# Nanobody variants against a WW domain-containing protein

The target is a WW domain-containing protein from Bilateria, possibly one domain of it: MGETCRELPLPPGWEEAVDFDGRVFYIDHNLQRTSWIDPRDRLTKPHTFADCISTELPIGWEEFRDSEHGIYYIDHLNQLNQREDPRQMWHCHQQKMLED

The starting nanobody, numbered sequentially along its chain, is: QVQLQESGGGLVQPGGSLRLSCAASGLTRSYPIRGWFRQAPGKEREFVAMIILSTGTTDYADSVKGRFTISRDNGKNTVYLQMDSLKPEDTAVYYCAAARPGIDNWLDPKDYESWGQGTQVTVSS

Predicted structure:
């Protein structure tokens, strides 16, 4: 849960919810759906890895810490996870393309 | 995974009432989205009502608004559907369903991962 007094308001028809495990998700009454992705991220997060500054992750990605598994990365758009930092994978890919 | 069992169906006259129950067991905490759907013979399974257990958020099909009420008892892992002012068009097998957060359309039965066996509701004069 972020600091609510400094956060942008949710768009009309949206509601923040917490599941029984304490994870935040979002309810969209406009389209009758739920989402793990904060709808305000389009205004506050980079859209691609190329747009990221410092340690940012782009929209749809989440860094998750699990006491049993350590740090891993969830790609909510593709419903996958991975232990490799996607920012480092992207940087390595860019370096290989430049070597050509 | 979560297992679901409906109960409370039966035969009732038009204008009557029934209360359906959906008891859940297994990984119930992972499935806070619960829905009721119904299927009449020869028809597709259609949305009736849903509830998000952690928030109490509900939604209803237009055809049942004001007559049906979905509710929860989280301590018993049970969801209820109170059906009042029943009409012959409410005759169907009623199914409860469960989903994890992140579904694209809670009206769509394809978005729900677990289903009960169904309970028959018959409204006849």
């Amino acid at each position: 849960m972020g600091e609510t007094c400094r956060e942008l308001p949710l768009p009309p028809g949206w509601e923040e919810a917490v599941d029984f495990d304490g994870r935040v998700f979002y309810i969209d009454h406009n389209l009758q759906r739920t989402s793990w992705i904060d709808p305000r991220d389009r205004l506050t997060k980079p859209h691609t890895f190329a747009d990221c500054i410092s340690t940012e992750l782009p929209i749809g990605w989440e860094e998750f810490r699990d006491s049993e598994h350590g740090i891993y990365y969830i790609d909510h758009l593709n419903q996958l996870n991975q232990r490799e930092d996607p920012r480092q994978m992207w940087h390595c890919h860019q370096q290989k393309m430049l070597e050509d | 995974q979560v297992q679901l069992q409906e109960s409370g169906g039966g035969l009732v006259q038009p204008g009557g009432s029934l209360r359906l129950s959906c008891a859940a067991s297994g990984l119930t905490r992972s499935y806070p989205i619960r829905g009721w759907f119904r299927q009449a013979p020869g028809k597709e399974r259609e949305f009736v009502a849903m509830i998000i257990l952690s928030t109490g958020t509900t939604d209803y099909a237009d055809s049942v608004k004001g007559r049906f009420t979905i509710s929860r008892d989280n301590g018993k892992n049970t969801v209820y559907l109170q059906m009042d002012s029943l009409k012959p068009e409410d005759t169907a097998v009623y199914y409860c369903a469960a989903a994890r957060p992140g579904i694209d359309n809670w009206l769509d039965p394809k978005d729900y991962e677990s289903w009960g066996q169904g309970t028959q509701v018959t409204v006849s004069s």

All structures and outcomes described here are predictions from a model, and none has been checked by experiment.

## CDR2 and the target's Glu15 to Phe20 segment

The first variant has tyrosine in place of Thr57 in the nanobody's CDR2, and it comes out behind the starting design in the prediction. Thr57 forms a hydrogen bond with the target's Glu15, whereas the tyrosine variant cannot be placed reliably on the target. Tyrosine also has a hydroxyl, but holds it much farther from the backbone on a rigid ring, which may suit this spot poorly. The starting design remains the baseline.

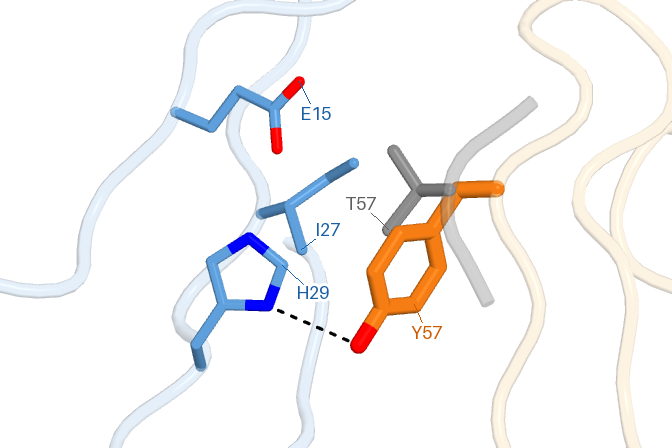
Tyrosine (orange) in place of Thr57 (gray), with the target's Glu15, Ile27 and His29 (blue). The close-ups each come from a single predicted structure, whose polar contacts are dashed; a bond that most other predictions lack is treated as absent in the text.

With tyrosine in place of Ser54, also in CDR2, the design falls behind in the prediction. The serine hydrogen-bonds to the backbone of the target's Val18 and rests against its Phe20. The variant has no dependable modelled arrangement, so its contacts are unknown. A side chain this close to the target's main chain probably has little room to grow into a ring.

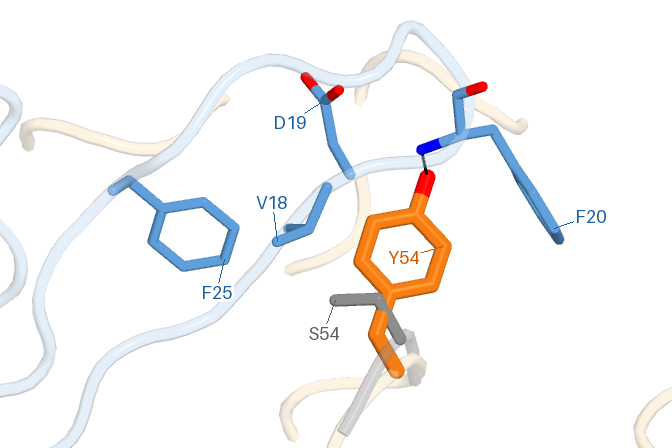
Tyrosine in place of Ser54, with the target's Val18, Asp19, Phe20 and Phe25.

Arginine in place of Thr55 comes out level with the baseline. Threonine here touches the target's Ala17. Arginine preserves that contact, adds a salt bridge to Glu15 and forms a hydrogen bond to the backbone of Glu16. These additions bring no net benefit, perhaps because ordering a long side chain and stripping water from its charge cost about as much as they return. Thr55 stays.

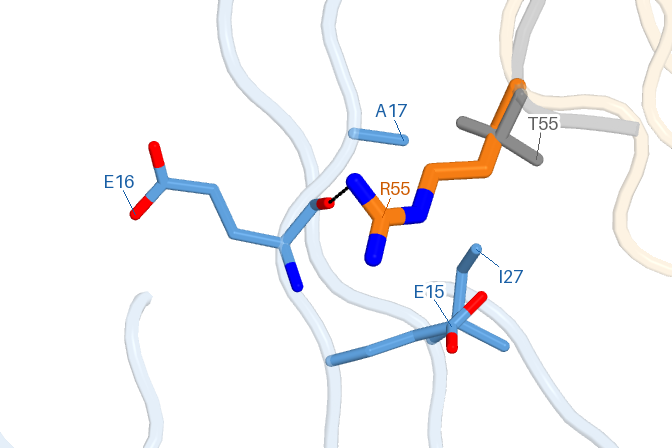
Arginine in place of Thr55, with the target's Glu15, Glu16, Ala17 and Ile27.

Threonine in place of Ser54 comes out ahead in the prediction. Like serine, it hydrogen-bonds to the backbone of the target's Val18 and touches Phe20, but it also lies against Val18 and Asp19. Threonine is serine with an added methyl group, so the likely advantage is a closer fit that leaves the hydroxyl's role intact. This variant becomes the baseline.

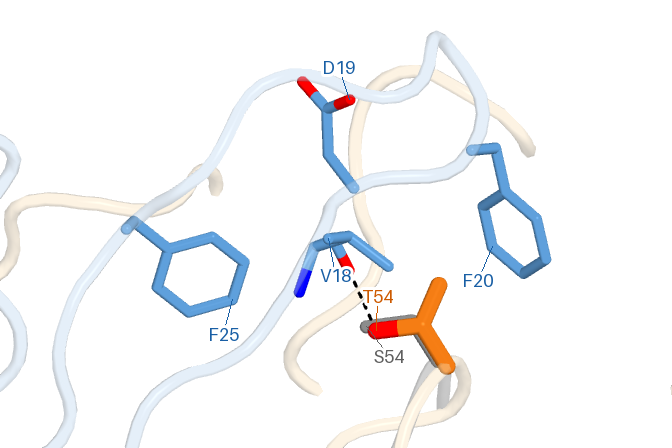
Threonine in place of Ser54, with the target's Val18, Asp19, Phe20 and Phe25.

One position earlier in CDR2, isoleucine in place of Leu53 puts the design behind. Either side chain contacts the target's Phe20, but in the variant the nanobody's Pro32, in CDR1, no longer does. Isoleucine branches closer to the backbone than leucine, and this difference in shape may disturb how the two loops meet around the aromatic ring. Leucine is retained.

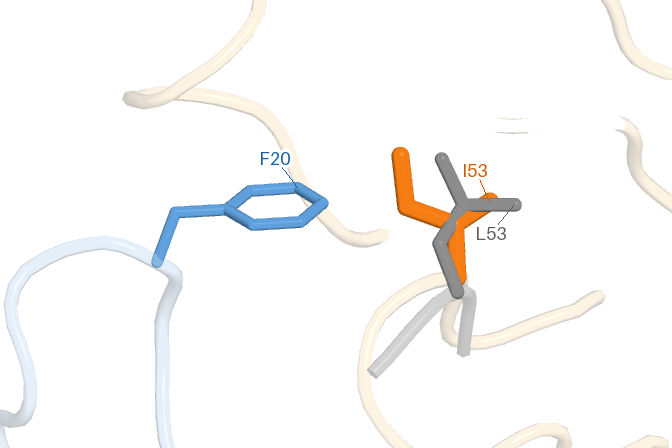
Isoleucine in place of Leu53, with the target's Phe20.

The prediction places a variant with glutamine in place of Thr57 behind the baseline. Threonine now touches the target's Ile27 as well as hydrogen-bonding to Glu15, and glutamine does the same, so the contacts do not explain the decline. Together with the tyrosine result, it suggests that a compact side chain suits this position better than a longer one. Thr57 is kept.

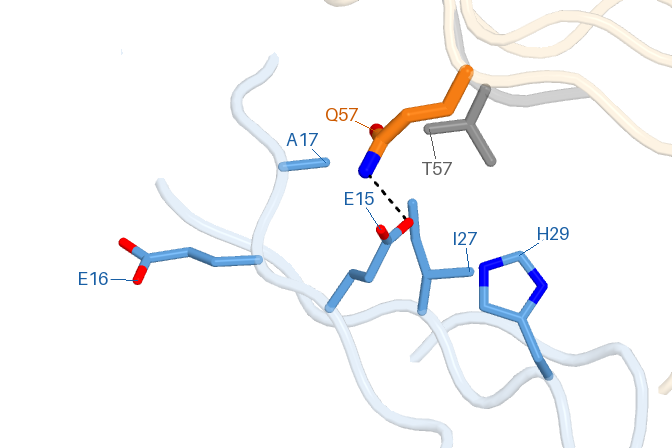
Glutamine in place of Thr57, with the target's Glu15, Ala17, Ile27 and His29.

## CDR3 and the target's Gln32 to Trp36 segment

Lysine in place of Trp106, in the nanobody's CDR3, comes out far behind in the prediction. The tryptophan spreads across the target's Ile27, His29, Gln32, Arg33 and Thr34, while its backbone hydrogen-bonds to that of Gln32. With lysine, the model finds no convincing placement for the nanobody. A thin, charged chain presumably cannot cover the surface that the flat indole ring does, and the change is discarded.

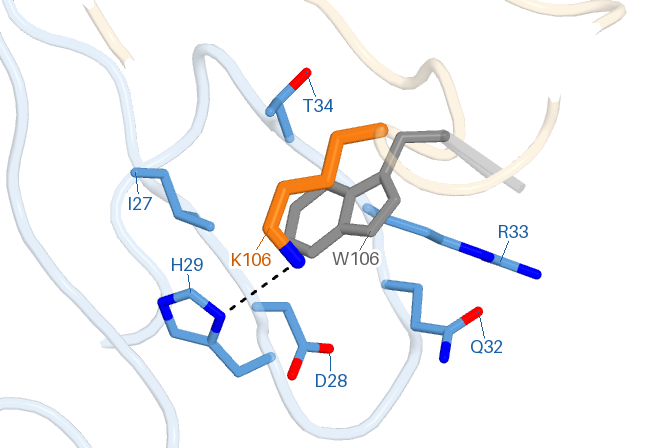
Lysine in place of Trp106, with the target's Ile27, His29, Gln32, Arg33 and Thr34.

A variant with histidine in place of Trp106 also lands far behind. Its position on the target is uncertain, so nothing can be said about which of the tryptophan's contacts survive. Histidine is aromatic, but smaller and more polar. The two changes at this position suggest that the patch from Ile27 to Thr34 on the target needs a broad, largely nonpolar face. Trp106 remains in the baseline.

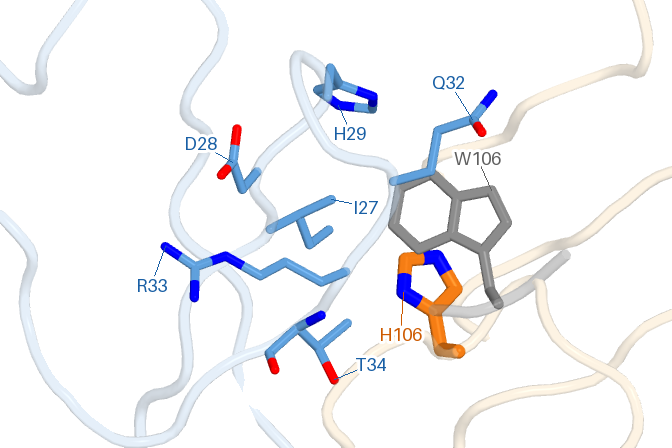
Histidine in place of Trp106, with the target's Ile27, His29, Gln32, Arg33 and Thr34.

With tyrosine in place of Gly102, the design comes out far behind. Glycine uses its backbone to hydrogen-bond to the target's Thr34, and the variant yields no trustworthy complex. Having no side chain, glycine can approach a surface closely and adopt backbone angles that are difficult for other residues. Either property could matter here, and Gly102 is retained.

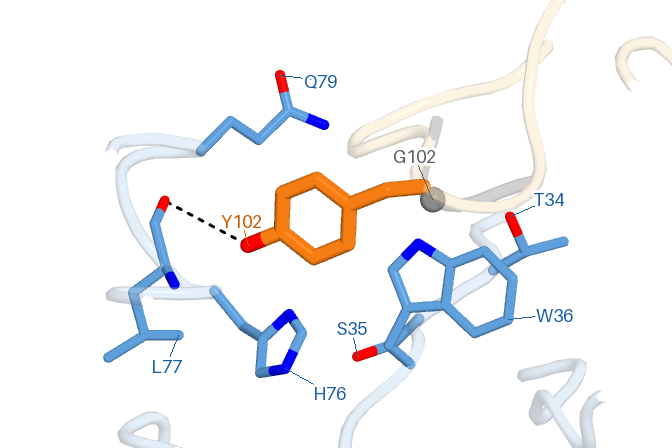
Tyrosine in place of Gly102, with the target's Thr34, Ser35, Trp36 and Gln79.

Arginine in place of Asp104 leaves the prediction essentially unchanged. Both residues only graze the target's Leu31, Gln32 and Arg33, although in the variant the nanobody's Ile103 gains a contact with Thr34. Indifference to a charge reversal, even near the target's Arg33, suggests that this side chain points mostly into solvent. The baseline keeps its aspartate.

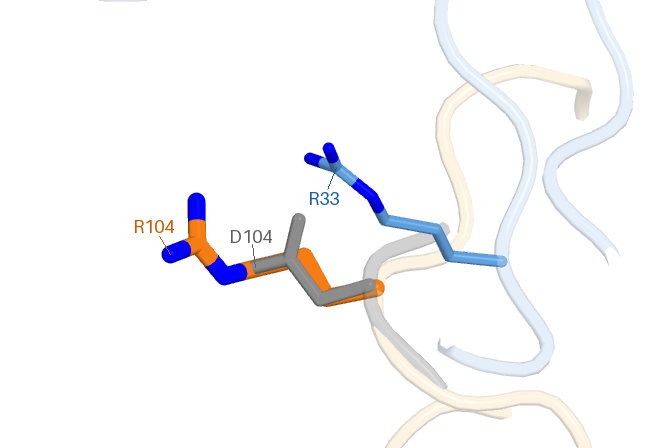
Arginine in place of Asp104, with the target's Arg33.

Lysine in place of Ile103 moves the design ahead in the prediction. The isoleucine's backbone is hydrogen-bonded to the target's Thr34, whereas lysine loses that bonding and merely brushes Arg33 and Thr34. The contacts therefore do not account for the gain. One possibility is that a largely exposed position favors a charged side chain over a hydrophobic one. Lys103 joins Thr54 in the baseline.

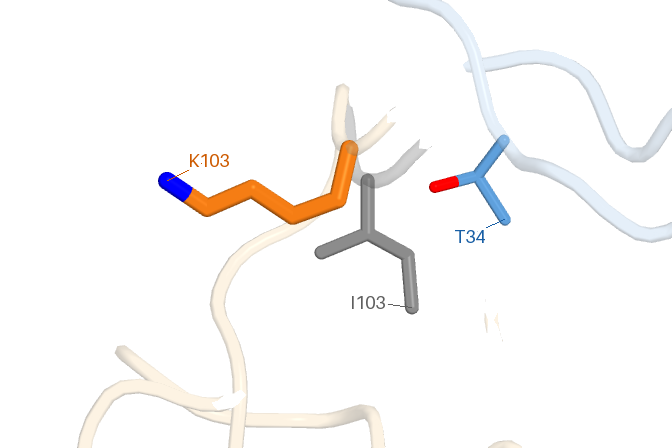
Lysine in place of Ile103, with the target's Thr34.

## CDR2 beside the target's Val18

The variant with lysine in place of Thr54 comes out far behind. Lysine still touches the target's Val18 and Phe20, but gives up the hydrogen bond to the Val18 backbone and the contact with Asp19. Nearby nanobody contacts also shift: Pro32 trades the target's Phe20 for Phe25, Ile52 meets Phe25, and Thr57 settles against Glu15. The long side chain seems to unsettle this part of the interface, and it forms no salt bridge with Asp19 in return. The change is not kept.

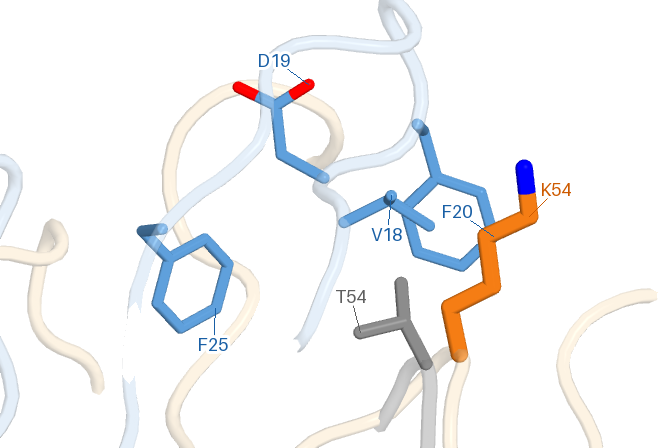
Lysine in place of Thr54, with the target's Val18, Asp19, Phe20 and Phe25.

Alanine in place of Thr54 trails the baseline in the prediction, though by less than lysine. Without a hydroxyl it cannot make the side-chain hydrogen bond to the target's Val18 backbone, and it touches only Phe20. Elsewhere, the nanobody's Pro32 loses Phe20 and Thr57 loses Ile27, while Ile52 gains Phe25. Small size alone thus appears insufficient. The position seems to call for a short side chain bearing a hydroxyl, and threonine stays.

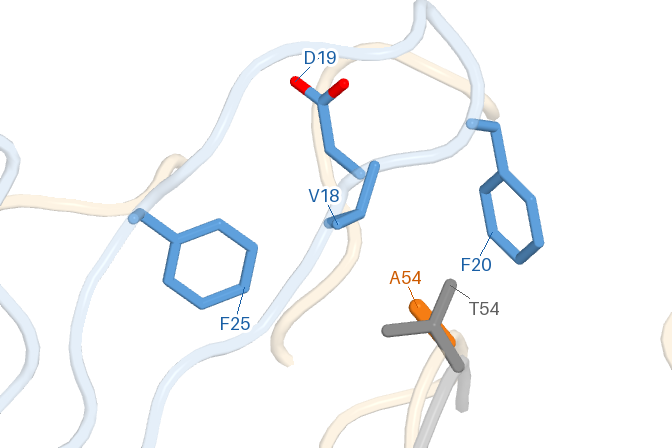
Alanine in place of Thr54, with the target's Val18, Asp19, Phe20 and Phe25.

## CDR3 and the neighboring loops

Serine in place of Asn105, in CDR3, comes out about even with the baseline. Asparagine skims the target's Leu31, Gln32 and Arg33, and serine skims just Gln32 and Arg33. Exchanging one small polar residue for another at the rim probably alters little, so the baseline stands.

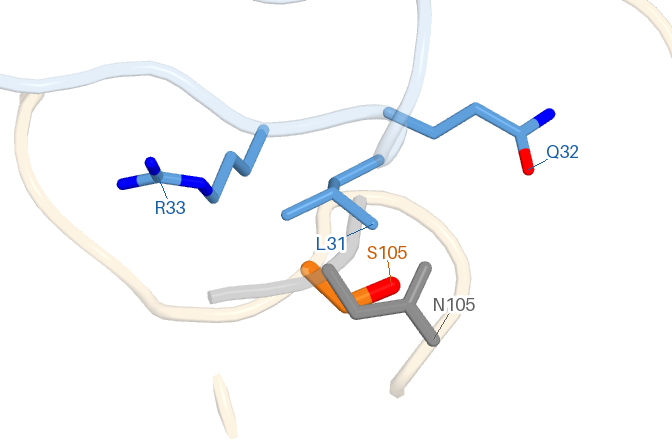
Serine in place of Asn105, with the target's Leu31, Gln32 and Arg33.

The prediction finds little to separate the baseline from a variant with valine in place of Pro101. Both residues lie against the target's Phe25 and Trp36, but the backbone hydrogen bond to Trp36 is absent with valine. Nonpolar contact with these aromatic rings may matter more than that bond or the rigidity of proline. The change is not carried forward.

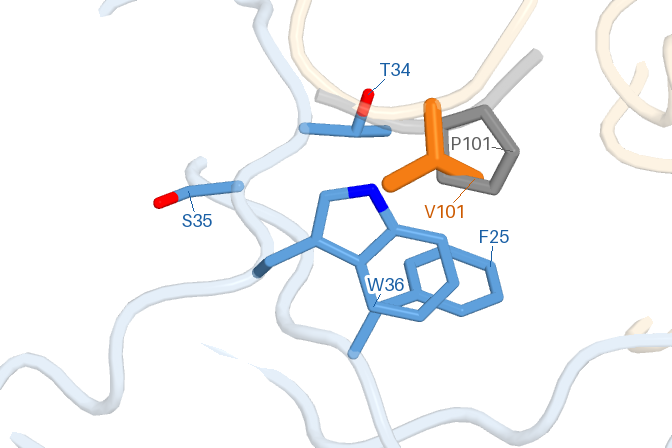
Valine in place of Pro101, with the target's Phe25, Thr34, Ser35 and Trp36.

A variant combining isoleucine in place of Thr55 with asparagine in place of Leu107 comes out on a par with the baseline. In CDR2, isoleucine keeps the contact with the target's Ala17 and extends to Glu15, while the nearby Ile52 gains Phe25. In CDR3, asparagine hydrogen-bonds to the target's Gln32, which leucine simply rests against. Both changes may be neutral, or their effects may cancel. Neither is adopted.

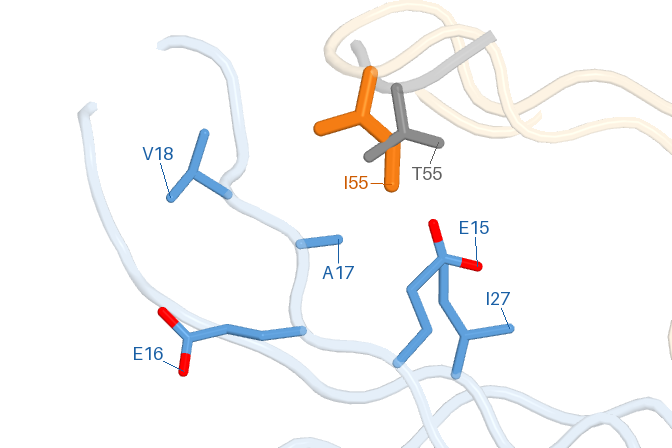
Isoleucine in place of Thr55, with the target's Glu15, Glu16, Ala17, Val18 and Ile27.

Aspartate in place of Gly102 comes out behind in the prediction. It preserves the backbone hydrogen bond to the target's Thr34 and adds contacts with Ser35 and Trp36. The nanobody's Lys103 gains a backbone hydrogen bond to Thr34 and Ile52 meets Phe25, but Pro101 loses its hydrogen bond to Trp36. The added contacts may be outweighed by strain in the loop or by partial burial of a charge. The baseline is unchanged.

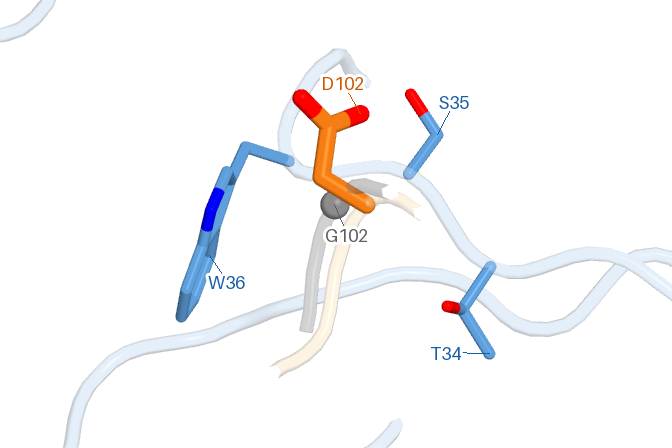
Aspartate in place of Gly102, with the target's Thr34, Ser35 and Trp36.

With serine in place of Gly102, the design drops far behind. The model gives no reliable complex in which to look for glycine's hydrogen bond to the target's Thr34. Since serine fares worse than the larger aspartate, bulk alone cannot explain the results here. A loop conformation that favors glycine would fit all three changes, though not their order. Gly102 stays.

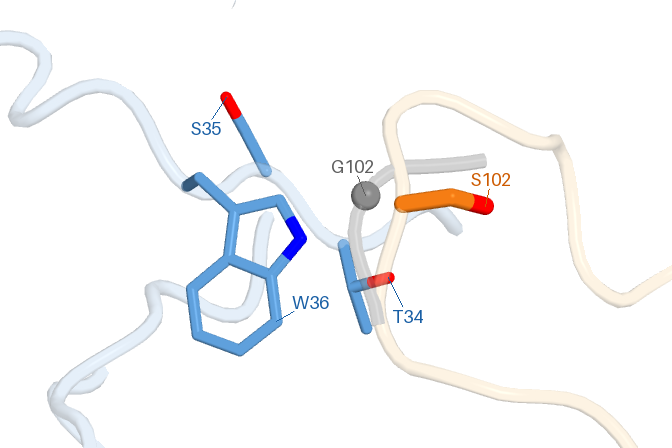
Serine in place of Gly102, with the target's Thr34, Ser35 and Trp36.

Asparagine in place of Pro32, in CDR1, together with leucine in place of Pro101, in CDR3, comes out ahead in the prediction. Asparagine maintains proline's contact with the target's Phe20. Leucine holds on to Phe25 and Trp36 and also reaches Thr34, though the backbone hydrogen bond to Trp36 disappears. The nanobody's Ile33 parts from the target's Thr34, Thr54 no longer rests against Val18, and Thr55 leaves Ala17. Leucine may fill its site more fully, or removing the prolines may let the loops relax, but neither change appears alone and the gain belongs to the pair. Both are carried forward.

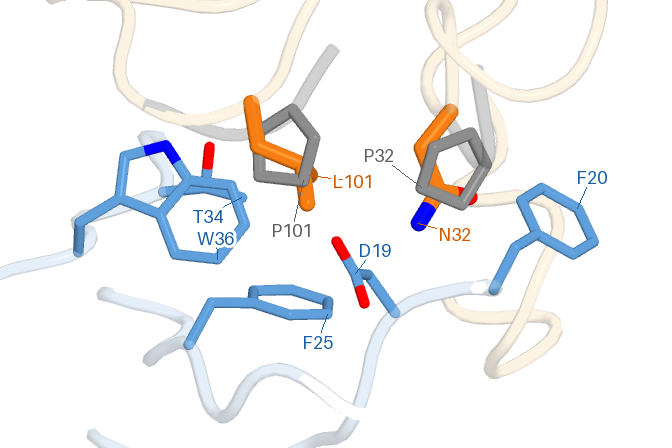
Leucine in place of Pro101 and asparagine in place of Pro32, with the target's Asp19, Phe20, Phe25, Thr34 and Trp36.

## The interface as a whole

This last variant is the best overall, carrying Asn32, Thr54, Leu101 and Lys103. It comes out far ahead of the starting design in the prediction, although its interface is modelled with only moderate confidence.

Its sequence is: QVQLQESGGGLVQPGGSLRLSCAASGLTRSYNIRGWFRQAPGKEREFVAMIILTTGTTDYADSVKGRFTISRDNGKNTVYLQMDSLKPEDTAVYYCAAARLGKDNWLDPKDYESWGQGTQVTVSS

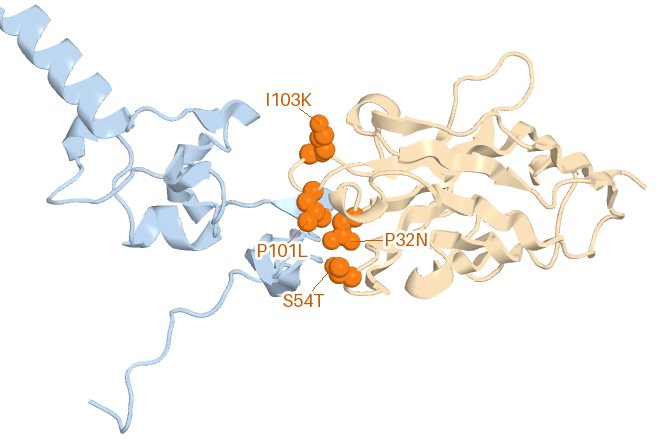
The final complex, with the target in pale blue, the nanobody in pale orange and the side chains that differ from the start as orange spheres.

The predictions favor a binder that covers the target's exposed nonpolar residues while hydrogen-bonding to the adjacent backbone. In CDR3, they favor tryptophan at 106, spanning the target's Ile27 and Gln32 to Thr34, and glycine at 102, with its backbone bonded to Thr34. A nonpolar side chain at 101 meets the target's Phe25 and Trp36. Lysine is preferred to isoleucine at 103, for reasons the contacts leave open.

In CDR2, the predictions favor threonine at 54 for its hydrogen bond to the target's Val18 backbone, leucine at 53 against Phe20, and a compact threonine at 57. Other nanobody residues contribute modelled contacts but are never varied. Arg29 engages the target's Phe20 and forms a salt bridge with Asp21, Ile52 covers Phe25 and Ile27, and Asp59 hydrogen-bonds to Gln32.

The predictions argue against a smaller, more polar residue at nanobody position 106, a side chain at 102, long side chains at 54 or 57, loss of the hydroxyl at 54, and isoleucine at 53. Positions 55, 104 and 105 tolerate the single changes tried without benefit, so an extra salt bridge or a charge reversal there should not be assumed to strengthen predicted binding.